# Substitutions in a nanobody designed against a Leucobacter DNA topoisomerase

The target was DNA topoisomerase (ATP-hydrolyzing) from an unclassified Leucobacter.

Target sequence, possibly a single domain: MASRHRDRQQRIQAELDAALAELQNHPYNRTEIVAAREIIDGLEGEDAKTINDELTAQNLPDLVEVGRVTARYLMSFARLHRRRVKLENRLRRMQAKE

Starting nanobody, numbered sequentially along the chain: QVQLQESGGGLVQAGGSLRLSCAASGTISIARVVGWYRQAPGKERELVAGIVVDVSIIYADSVKSRFTISRDNAKNTVYLQMNSLKPEDTAVYYCAAISFSSPGKVYWGQGTQVTVSS

A model of the two together, with the target as the first chain:
């Protein structure tokens, strides 16, 4: 019982580690995309030219490129996030039984 | 806060056309991408077409040249003109408004069924 439980827990931990690695390498988490989103958020309400001028001044992807990444990778990001949450919850429940 | 309502779906024969509409209530200016996704039975939802910052358009390769996305800002409405429809285009089509400020934050409509028969 305890050995089989530990084996299952190790397999689920390995799957979680893989999901976390995929999330870290996901296009949503590229350094330049994260930095660009921060600037876009800080300039909420400004027109596109104003935002793009600031992004270009900082050598970051512009609104079109950020938007393309956002739209193209939305579903893969959502899938990975859901998988991570499911695996974390499953480990939490298994550890609570110990 | 944005609410989206799709319309224009239905049953059509292969080779036919449909025009989908997505009416938005609320301020769409907080959404930097507005577009269409679709989900066929047993498949993941996938991007069909999007308008980025009102000036740039994205299409999935499978719909290029057959589908046209457009926007009427005065009516706060996004359209998807679908021509040369194929059975593999059969899906529920969802309108989406995507904010840049929170990754993965998406306002979805309830969907409209498109069925393309042989």
């Amino acid at each position: 019982m305890a050995s089989r439980h530990r084996d299952r827990q190790q397999r689920i931990q390995a799957e979680l580690d893989a999901a976390l690695a995929e999330l870290q390498n996901h296009p949503y988490n590229r350094t330049e995309i994260v930095a660009a989103r921060e600037i876009i958020d800080g300039l909420e309400g400004e027109d596109a030219k104003t935002i793009n001028d600031e992004l270009t001044a900082q050598n970051l992807p512009d609104l079109v490129e950020v938007g393309r990444v956002t739209a193209r990778y939305l579903m893969s990001f959502a899938r990975l996030h859901r998988r991570r949450v499911k695996l974390e919850n499953r480990l939490r429940r298994m550890q609570a039984k110990e | 806060q944005v609410q989206l309502q799709e319309s224009g779906g239905g049953l059509v024969q292969a080779g036919g056309s449909l025009r989908l509409s997505c009416a938005a209530s609320g301020t769409i200016s907080i959404a930097r991408v507005v577009g269409w996704y679709r989900q066929a039975p047993g498949k993941e939802r996938e991007l069909v077409a999007g308008i980025v910052v009102d000036v740039s358009i994205i299409y999935a390769d499978s719909v290029k040249s057959r589908f046209t996305i457009s926007r009427d800002n005065a009516k706060n409405t996004v359209y998807l003109q679908m021509n040369s429809l194929k059975p593999e285009d059969t899906a529920v089509y969802y309108c989406a408004a995507i904010s840049f400020s929170s990754p993965g934050k998406v306002y979805w409509g309830q969907g409209t069924q498109v069925t393309v028969s042989s």

Every structure and binding effect described here came from computational prediction, not measurement.

## Phe100Tyr and Gly104Tyr

In the binder's CDR3, Phe100 sat against target Ile40, Leu63, Val66, Gly67 and Thr70, while Gly104 had no consistent partner. The predicted call for Phe100Tyr with Gly104Tyr was no real change in binding, so the starting sequence remained the working design.

Tyr100 hydrogen-bonded to the target backbone at Leu63 and Gly67. Tyr104 reached target Tyr28, Arg37 and Phe77, with a hydrogen bond to the arginine. The contacts did not explain why these additions brought no benefit.

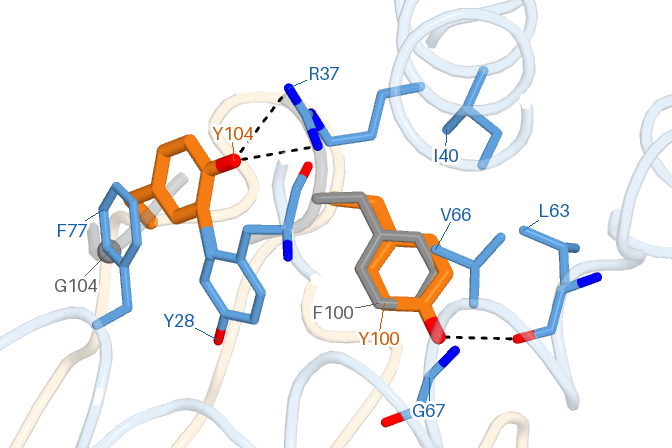
Phe100Tyr and Gly104Tyr, with old side chains gray, new ones orange, and target Tyr28, Arg37, Ile40, Leu63, Val66, Gly67 and Phe77 blue. Each close-up shows one of several predicted models, with close polar atoms joined by dashes; the text goes by what most predictions agree on, which may be fewer bonds.

## Ile98Leu and Pro103Glu

Also in CDR3, Ile98 touched target Thr70 and Leu74, and Pro103 lay against target Tyr28 and Arg37. The Ile98Leu and Pro103Glu variant looked neither better nor worse than the working design in the prediction, and was set aside.

Leu98 kept the same partners, as might be expected of an isomer, while Glu103 moved to target His81. The binder shifted, its Arg32 forming salt bridges with target Asp41 and Glu44 as its own Glu44 lost one with target Arg79. These changes may have cancelled out.

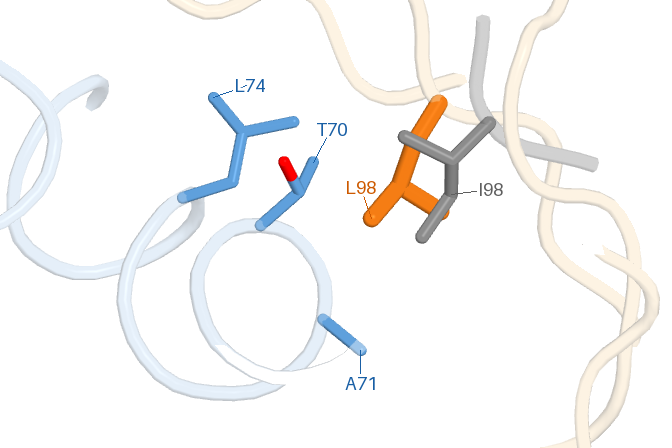
Ile98Leu with target Thr70, Ala71 and Leu74.

## Ile30His and Val106Trp

Ile30 in CDR1 only grazed target Glu44, and Val106 in CDR3 rested on target Leu74. With Ile30His and Val106Trp in place, the binder was predicted to underperform the working design.

His30 stayed peripheral. Trp106 kept target Leu74 and added Ala78, but binder Ile98 came off target Thr70. The bulky indole may have disturbed nearby packing, although neither substitution was tested alone.

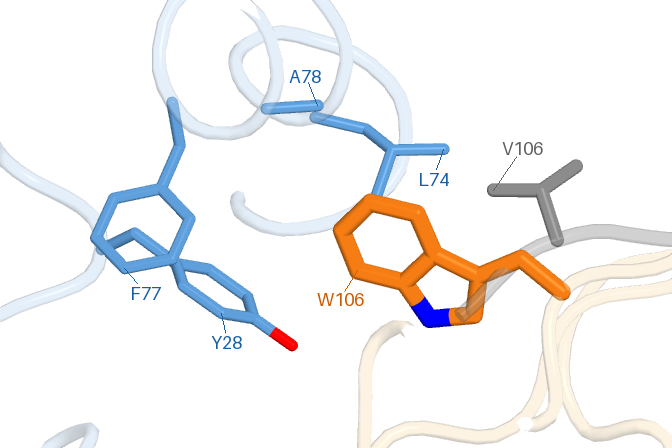
Val106Trp with target Tyr28, Leu74, Phe77 and Ala78.

## Val52Trp and Val53Ile

In CDR2, Val52 contacted target Val64 and Gly67, and Val53 contacted target Leu63. By the model's reckoning, the Val52Trp and Val53Ile variant was a much weaker binder than the working design.

Ile53 stayed on target Leu63, but Trp52 took up the patch around target Ile40 and Val66 that binder Phe100 had occupied. The binder shifted, and its Ser56 lost target Val64 and Arg68. Tryptophan was probably too large for valine's place against the helix.

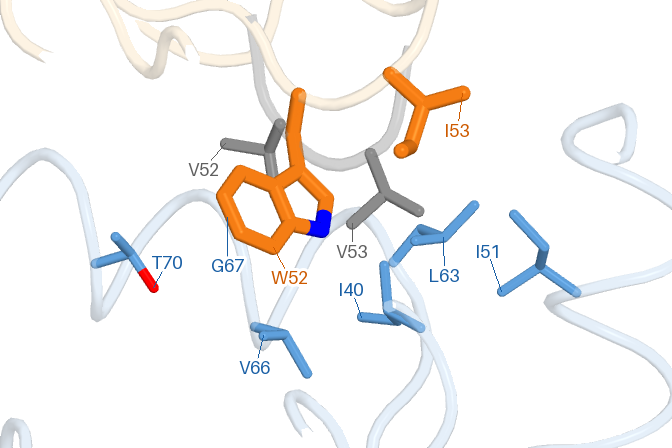
Val52Trp and Val53Ile with target Ile40, Ile51, Leu63, Val66, Gly67 and Thr70, the old binder overlaid on the new pose.

## Ser56Tyr and Phe100Gln

Ser56 in CDR2 touched target Val64 and hydrogen-bonded to Arg68, while binder Phe100 covered the largely nonpolar patch around target Val66. Adding Ser56Tyr and Phe100Gln was expected to make binding far weaker.

The nanobody docked differently, with Tyr56 on target Gly67 and Ala71 and the Gln100 backbone bonded to target Arg37. Either removing a ring from the hydrophobic patch or crowding the serine's site could have undone the original arrangement.

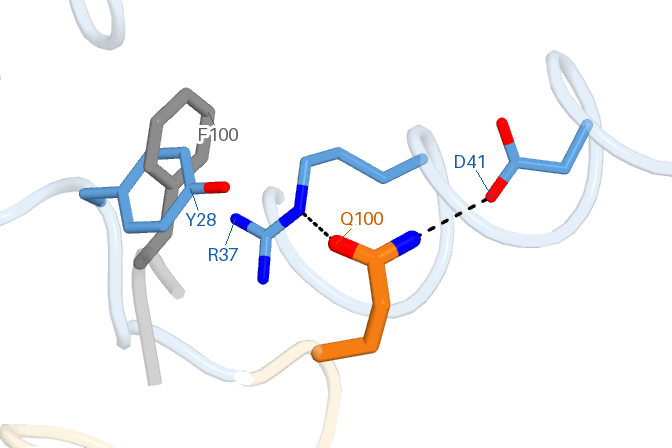
Phe100Gln with target Tyr28, Arg37 and Asp41, the old binder overlaid on the new pose.

## Val52Leu

Val52Leu alone lengthened the CDR2 side chain facing target Val64 and Gly67. The computed binding outcome, relative to the working design, was a loss.

Leu52 met target Leu63, Val66 and Gly67 in a shifted pose. Binder Ser56 lost both its partners, and Val33 left target Gly67. Glycine lets a partner approach a helix closely, so even one extra carbon may have spoiled the fit.

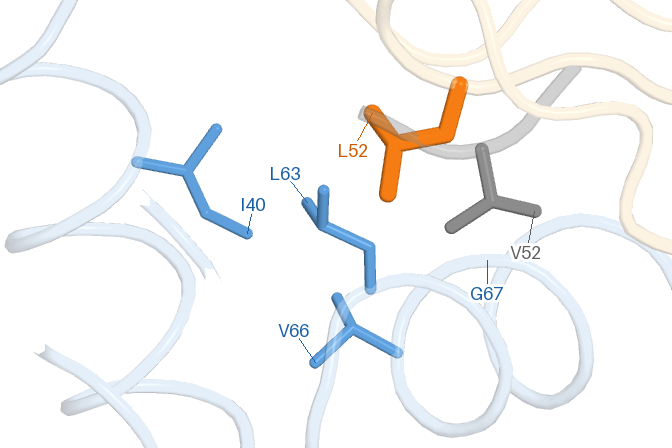
Val52Leu with target Ile40, Leu63, Val66 and Gly67, the old binder overlaid on the new pose.

## Ile30Gly and Ile57Thr

Ile30 in CDR1 brushed target Glu44, and Ile57 in CDR2 had no lasting target contact. The predicted call for Ile30Gly with Ile57Thr was enhanced binding, and this variant became the working design.

Gly30 had no regular partner and binder Ile98 left target Thr70, but the Thr57 backbone gained a hydrogen bond to target Arg68. Any help from threonine's side chain was therefore probably indirect, through the way CDR2 settled. Glycine might also have relaxed CDR1, so neither substitution could be credited alone.

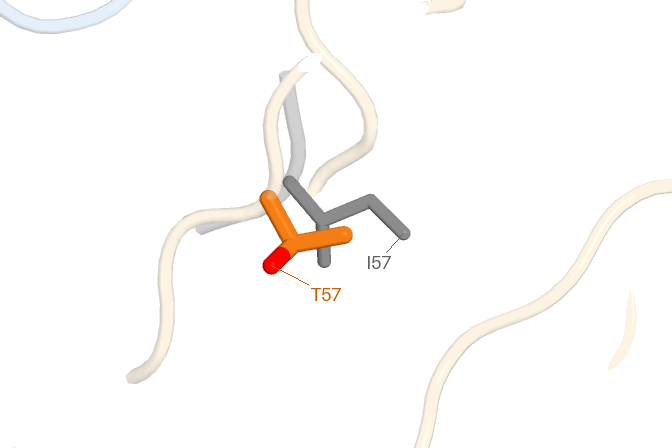
Close-up of Ile57Thr, with no target residue near enough to draw.

## Val52Leu and Gly104Ile

In the new working design, Val52 still faced target Val64 and Gly67, and Gly104 in CDR3 skimmed target Tyr28 and Leu74. The Val52Leu and Gly104Ile variant looked like a worse binder in the model.

Ile104 settled against target Tyr28 and Arg37, but Leu52 made only glancing contacts, and binder Val53 and Phe100 both lost target Leu63. Leucine was the likelier culprit given its earlier result, though Ile104 may have contributed.

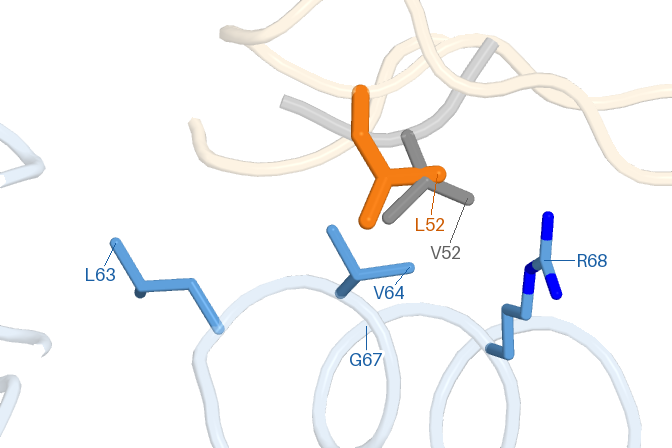
Val52Leu with target Leu63, Val64, Gly67 and Arg68.

## Phe100Tyr

Phe100Tyr, now on its own, added a hydroxyl to the CDR3 ring lying on target Ile40, Leu63, Val66, Gly67 and Thr70. With it in place, the binder was predicted to outperform the working design, and the substitution was carried forward.

Tyr100 kept all those partners except Thr70 and hydrogen-bonded to the backbone of target Leu63. It probably helped by adding a polar anchor while preserving the aromatic packing. The earlier neutral result could have reflected either the accompanying Gly104Tyr or the absence of Gly30 and Thr57.

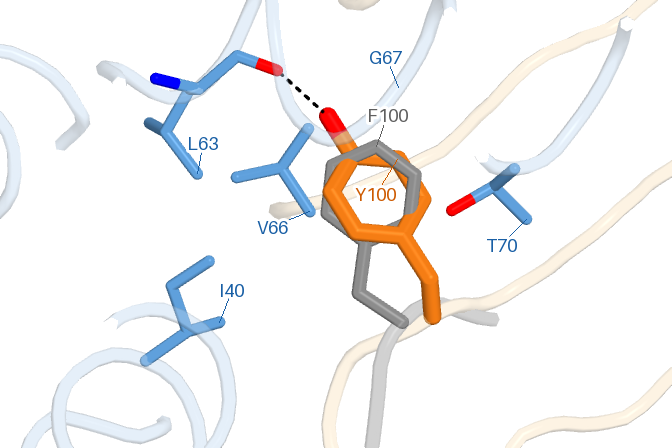
Phe100Tyr with target Ile40, Leu63, Val66, Gly67 and Thr70.

## Val52Leu in the Tyr100 background

Val52Leu was next made in this updated binder, where valine still touched target Val64 and Gly67. By the model's reckoning, the variant was a weaker binder than the working design.

Leu52 kept both partners, but binder Thr57 lost its bond to target Arg68, and Val33 came off target Ala71. The longer side chain again seemed to fit only at its neighbours' expense.

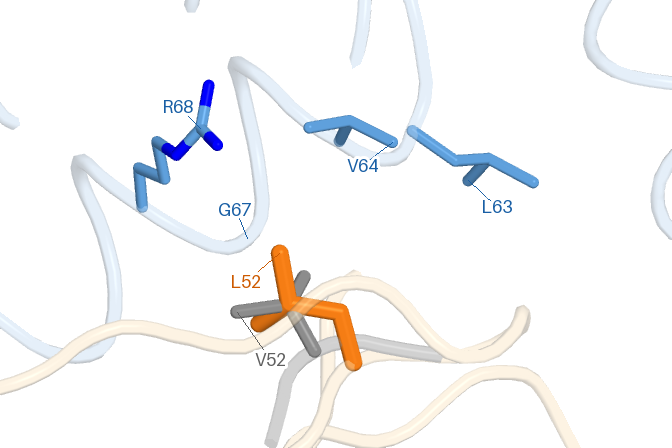
Val52Leu beside target Leu63, Val64, Gly67 and Arg68.

## Val33Asn

Val33 in CDR1 lay over target Gly67 and Ala71, one helical turn apart. Adding Val33Asn to the binder was expected to weaken binding.

Asn33 hardly reached target Gly67, binder Leu47 lost target Ala71, and Ser56 lost target Val64. Glycine and alanine offer no side-chain hydrogen bonds, so the amide probably had little to compensate it for leaving water.

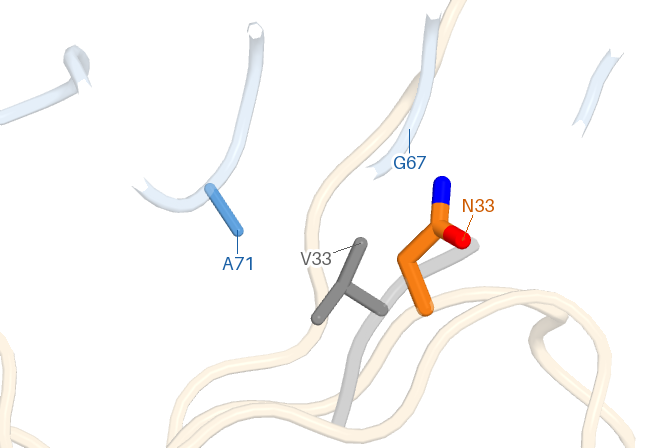
Val33Asn with target Gly67 and Ala71.

## Ile58Pro

Ile58 in CDR2 leaned on target Arg68 and Arg72, whose long side chains offer nonpolar surface. The predicted binding outcome for Ile58Pro, against the working design, was a large loss.

Pro58 still touched both arginines, but binder Thr57 lost its bond to target Arg68, and Ser56 left target Val64. Proline restricts the backbone and lacks an amide hydrogen, so it likely distorted this stretch of CDR2.

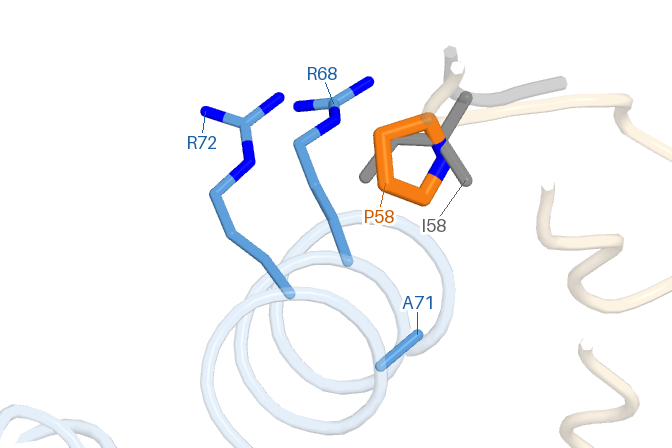
Ile58Pro with target Arg68, Ala71 and Arg72.

## Val53Ile and Ser56Gly

In CDR2, Val53 now only brushed target Leu63 and Val64, while Ser56 rested on Val64. The predicted call for Val53Ile with Ser56Gly was sharply reduced binding.

Neither new residue held a target contact. The binder slid, bringing its Val55 onto target Leu63 and Val64 but pulling Val33 off Gly67 and Ala71, and Tyr37 off Leu74. Added bulk, added flexibility or both may have reshaped the loop.

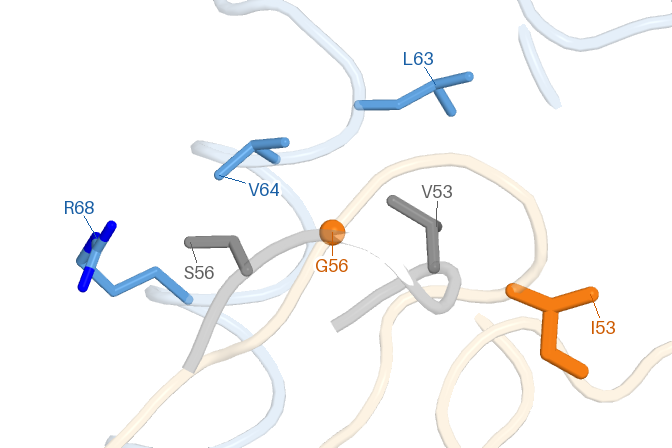
Val53Ile and Ser56Gly with target Leu63, Val64 and Arg68.

## Val33Ala and Tyr100His

Binder Val33 covered target Gly67 and Ala71, and Tyr100 filled the adjoining patch, bonded to target Leu63. The Val33Ala and Tyr100His variant looked like a far worse binder than the working design in the prediction.

The model could not place this nanobody reliably, so there were no contacts to interpret. Shrinking both side chains plausibly removed too much nonpolar surface.

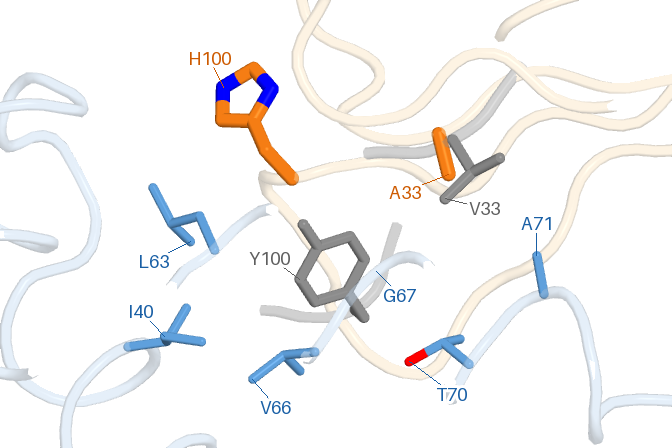
Val33Ala and Tyr100His overlaid on the earlier design's pose, with target Ile40, Leu63, Val66, Gly67, Thr70 and Ala71.

## Tyr100Gly

Tyr100Gly removed the CDR3 side chain spanning target Ile40, Leu63, Val66 and Gly67. With it in place, the binder was predicted to underperform the working design.

Gly100 made no stable contact, binder Ile98 lost target Leu74, and Ser56 lost target Val64. This suggested that tyrosine both supplied its own contacts and steadied others.

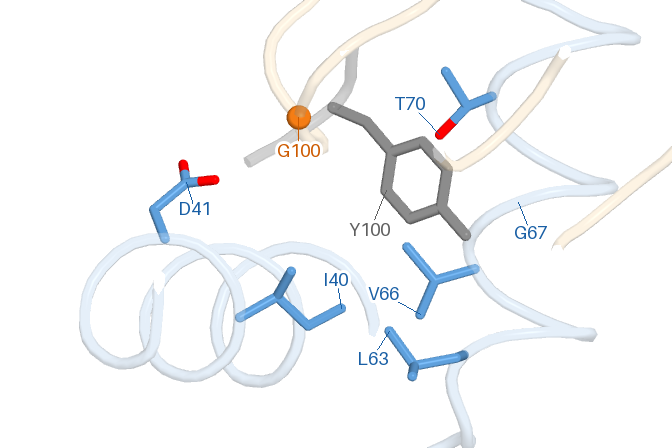
Tyr100Gly with target Ile40, Asp41, Leu63, Val66, Gly67 and Thr70.

## Val53Thr and Tyr100Phe

Binder Val53 lightly touched target Leu63 and Val64, and Tyr100 bonded to the Leu63 backbone. By the model's reckoning, the Val53Thr and Tyr100Phe variant bound more weakly than the working design.

Phe100 preserved the packing without the hydrogen bond, Thr53 had no firm partner, and binder Thr57 lost its bond to target Arg68. That was consistent with a useful tyrosine hydroxyl, although Thr53 may have shared the blame.

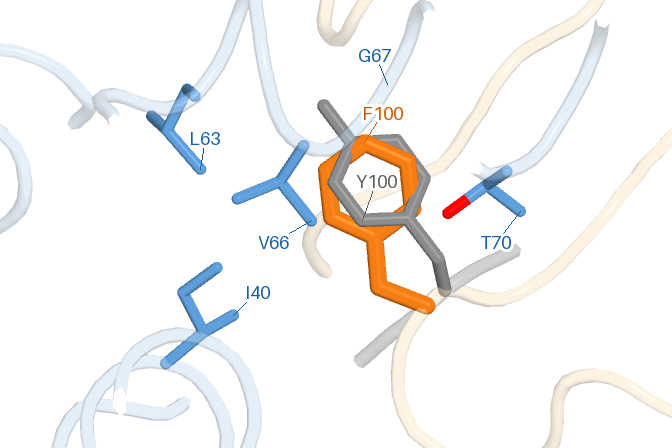
Tyr100Phe with target Ile40, Leu63, Val66, Gly67 and Thr70.

## Val55Asn and Tyr100His

Val55 in CDR2 grazed target Val64, while Tyr100 lay across target Ile40, Leu63, Val66 and Gly67. The computed binding outcome for Val55Asn with Tyr100His was a large loss against the working design.

Asn55 made no steady contact, and His100 retained only target Ile40. Binder Val33 lost its packing and Thr57 its hydrogen bond. The smaller, more polar imidazole probably covered the patch poorly, though histidine was never tested alone here.

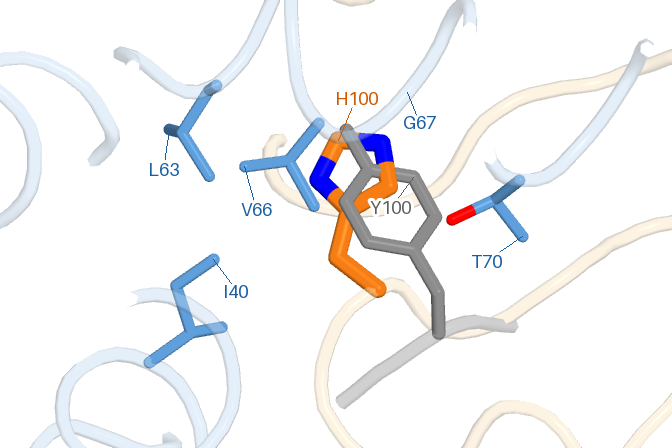
Tyr100His with target Ile40, Leu63, Val66, Gly67 and Thr70.

## The final design

The best design carried Ile30Gly, Ile57Thr and Phe100Tyr. It was predicted to bind far better than the starting nanobody, with a confidently modelled interface.

Final sequence: QVQLQESGGGLVQAGGSLRLSCAASGTISGARVVGWYRQAPGKERELVAGIVVDVSTIYADSVKSRFTISRDNAKNTVYLQMNSLKPEDTAVYYCAAISYSSPGKVYWGQGTQVTVSS

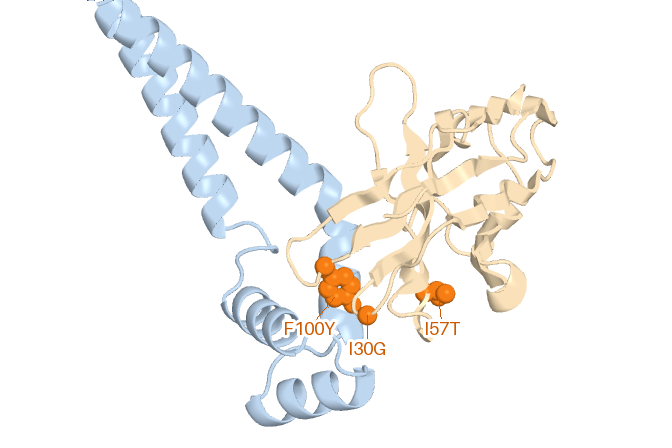
The whole final complex, with the target pale blue, the binder pale orange and the side chains that differ from the start as orange spheres.

## What this target wants from a binder

The predictions favored a close, mostly nonpolar fit along the target's helical surface from Leu63 to Met75. At binder position 100 they favored tyrosine, which covered target Ile40, Leu63, Val66 and Gly67 while bonding to the backbone. Compact valines at binder positions 33 and 52 suited the surface around target Gly67.

The favored CDR2 kept Ser56 on target Val64, the Thr57 backbone bonded to target Arg68, and Ile58 against target Arg68 and Arg72. Thr57 was tested only together with Gly30. Binder Tyr37, Arg45, Leu47, Ile98, Val106 and Trp108 covered target Ala71, Leu74 and Met75, though the framework residues among them were never varied.

Extra contacts from larger residues at positions 104 and 106 brought no predicted gain in the pairs tried, and every pair altering 53 or 56 fared worse. The predictions favored avoiding anything bulkier than valine at 52, a polar amide at 33, proline at 58, and small or strongly polar replacements for the ring at 100.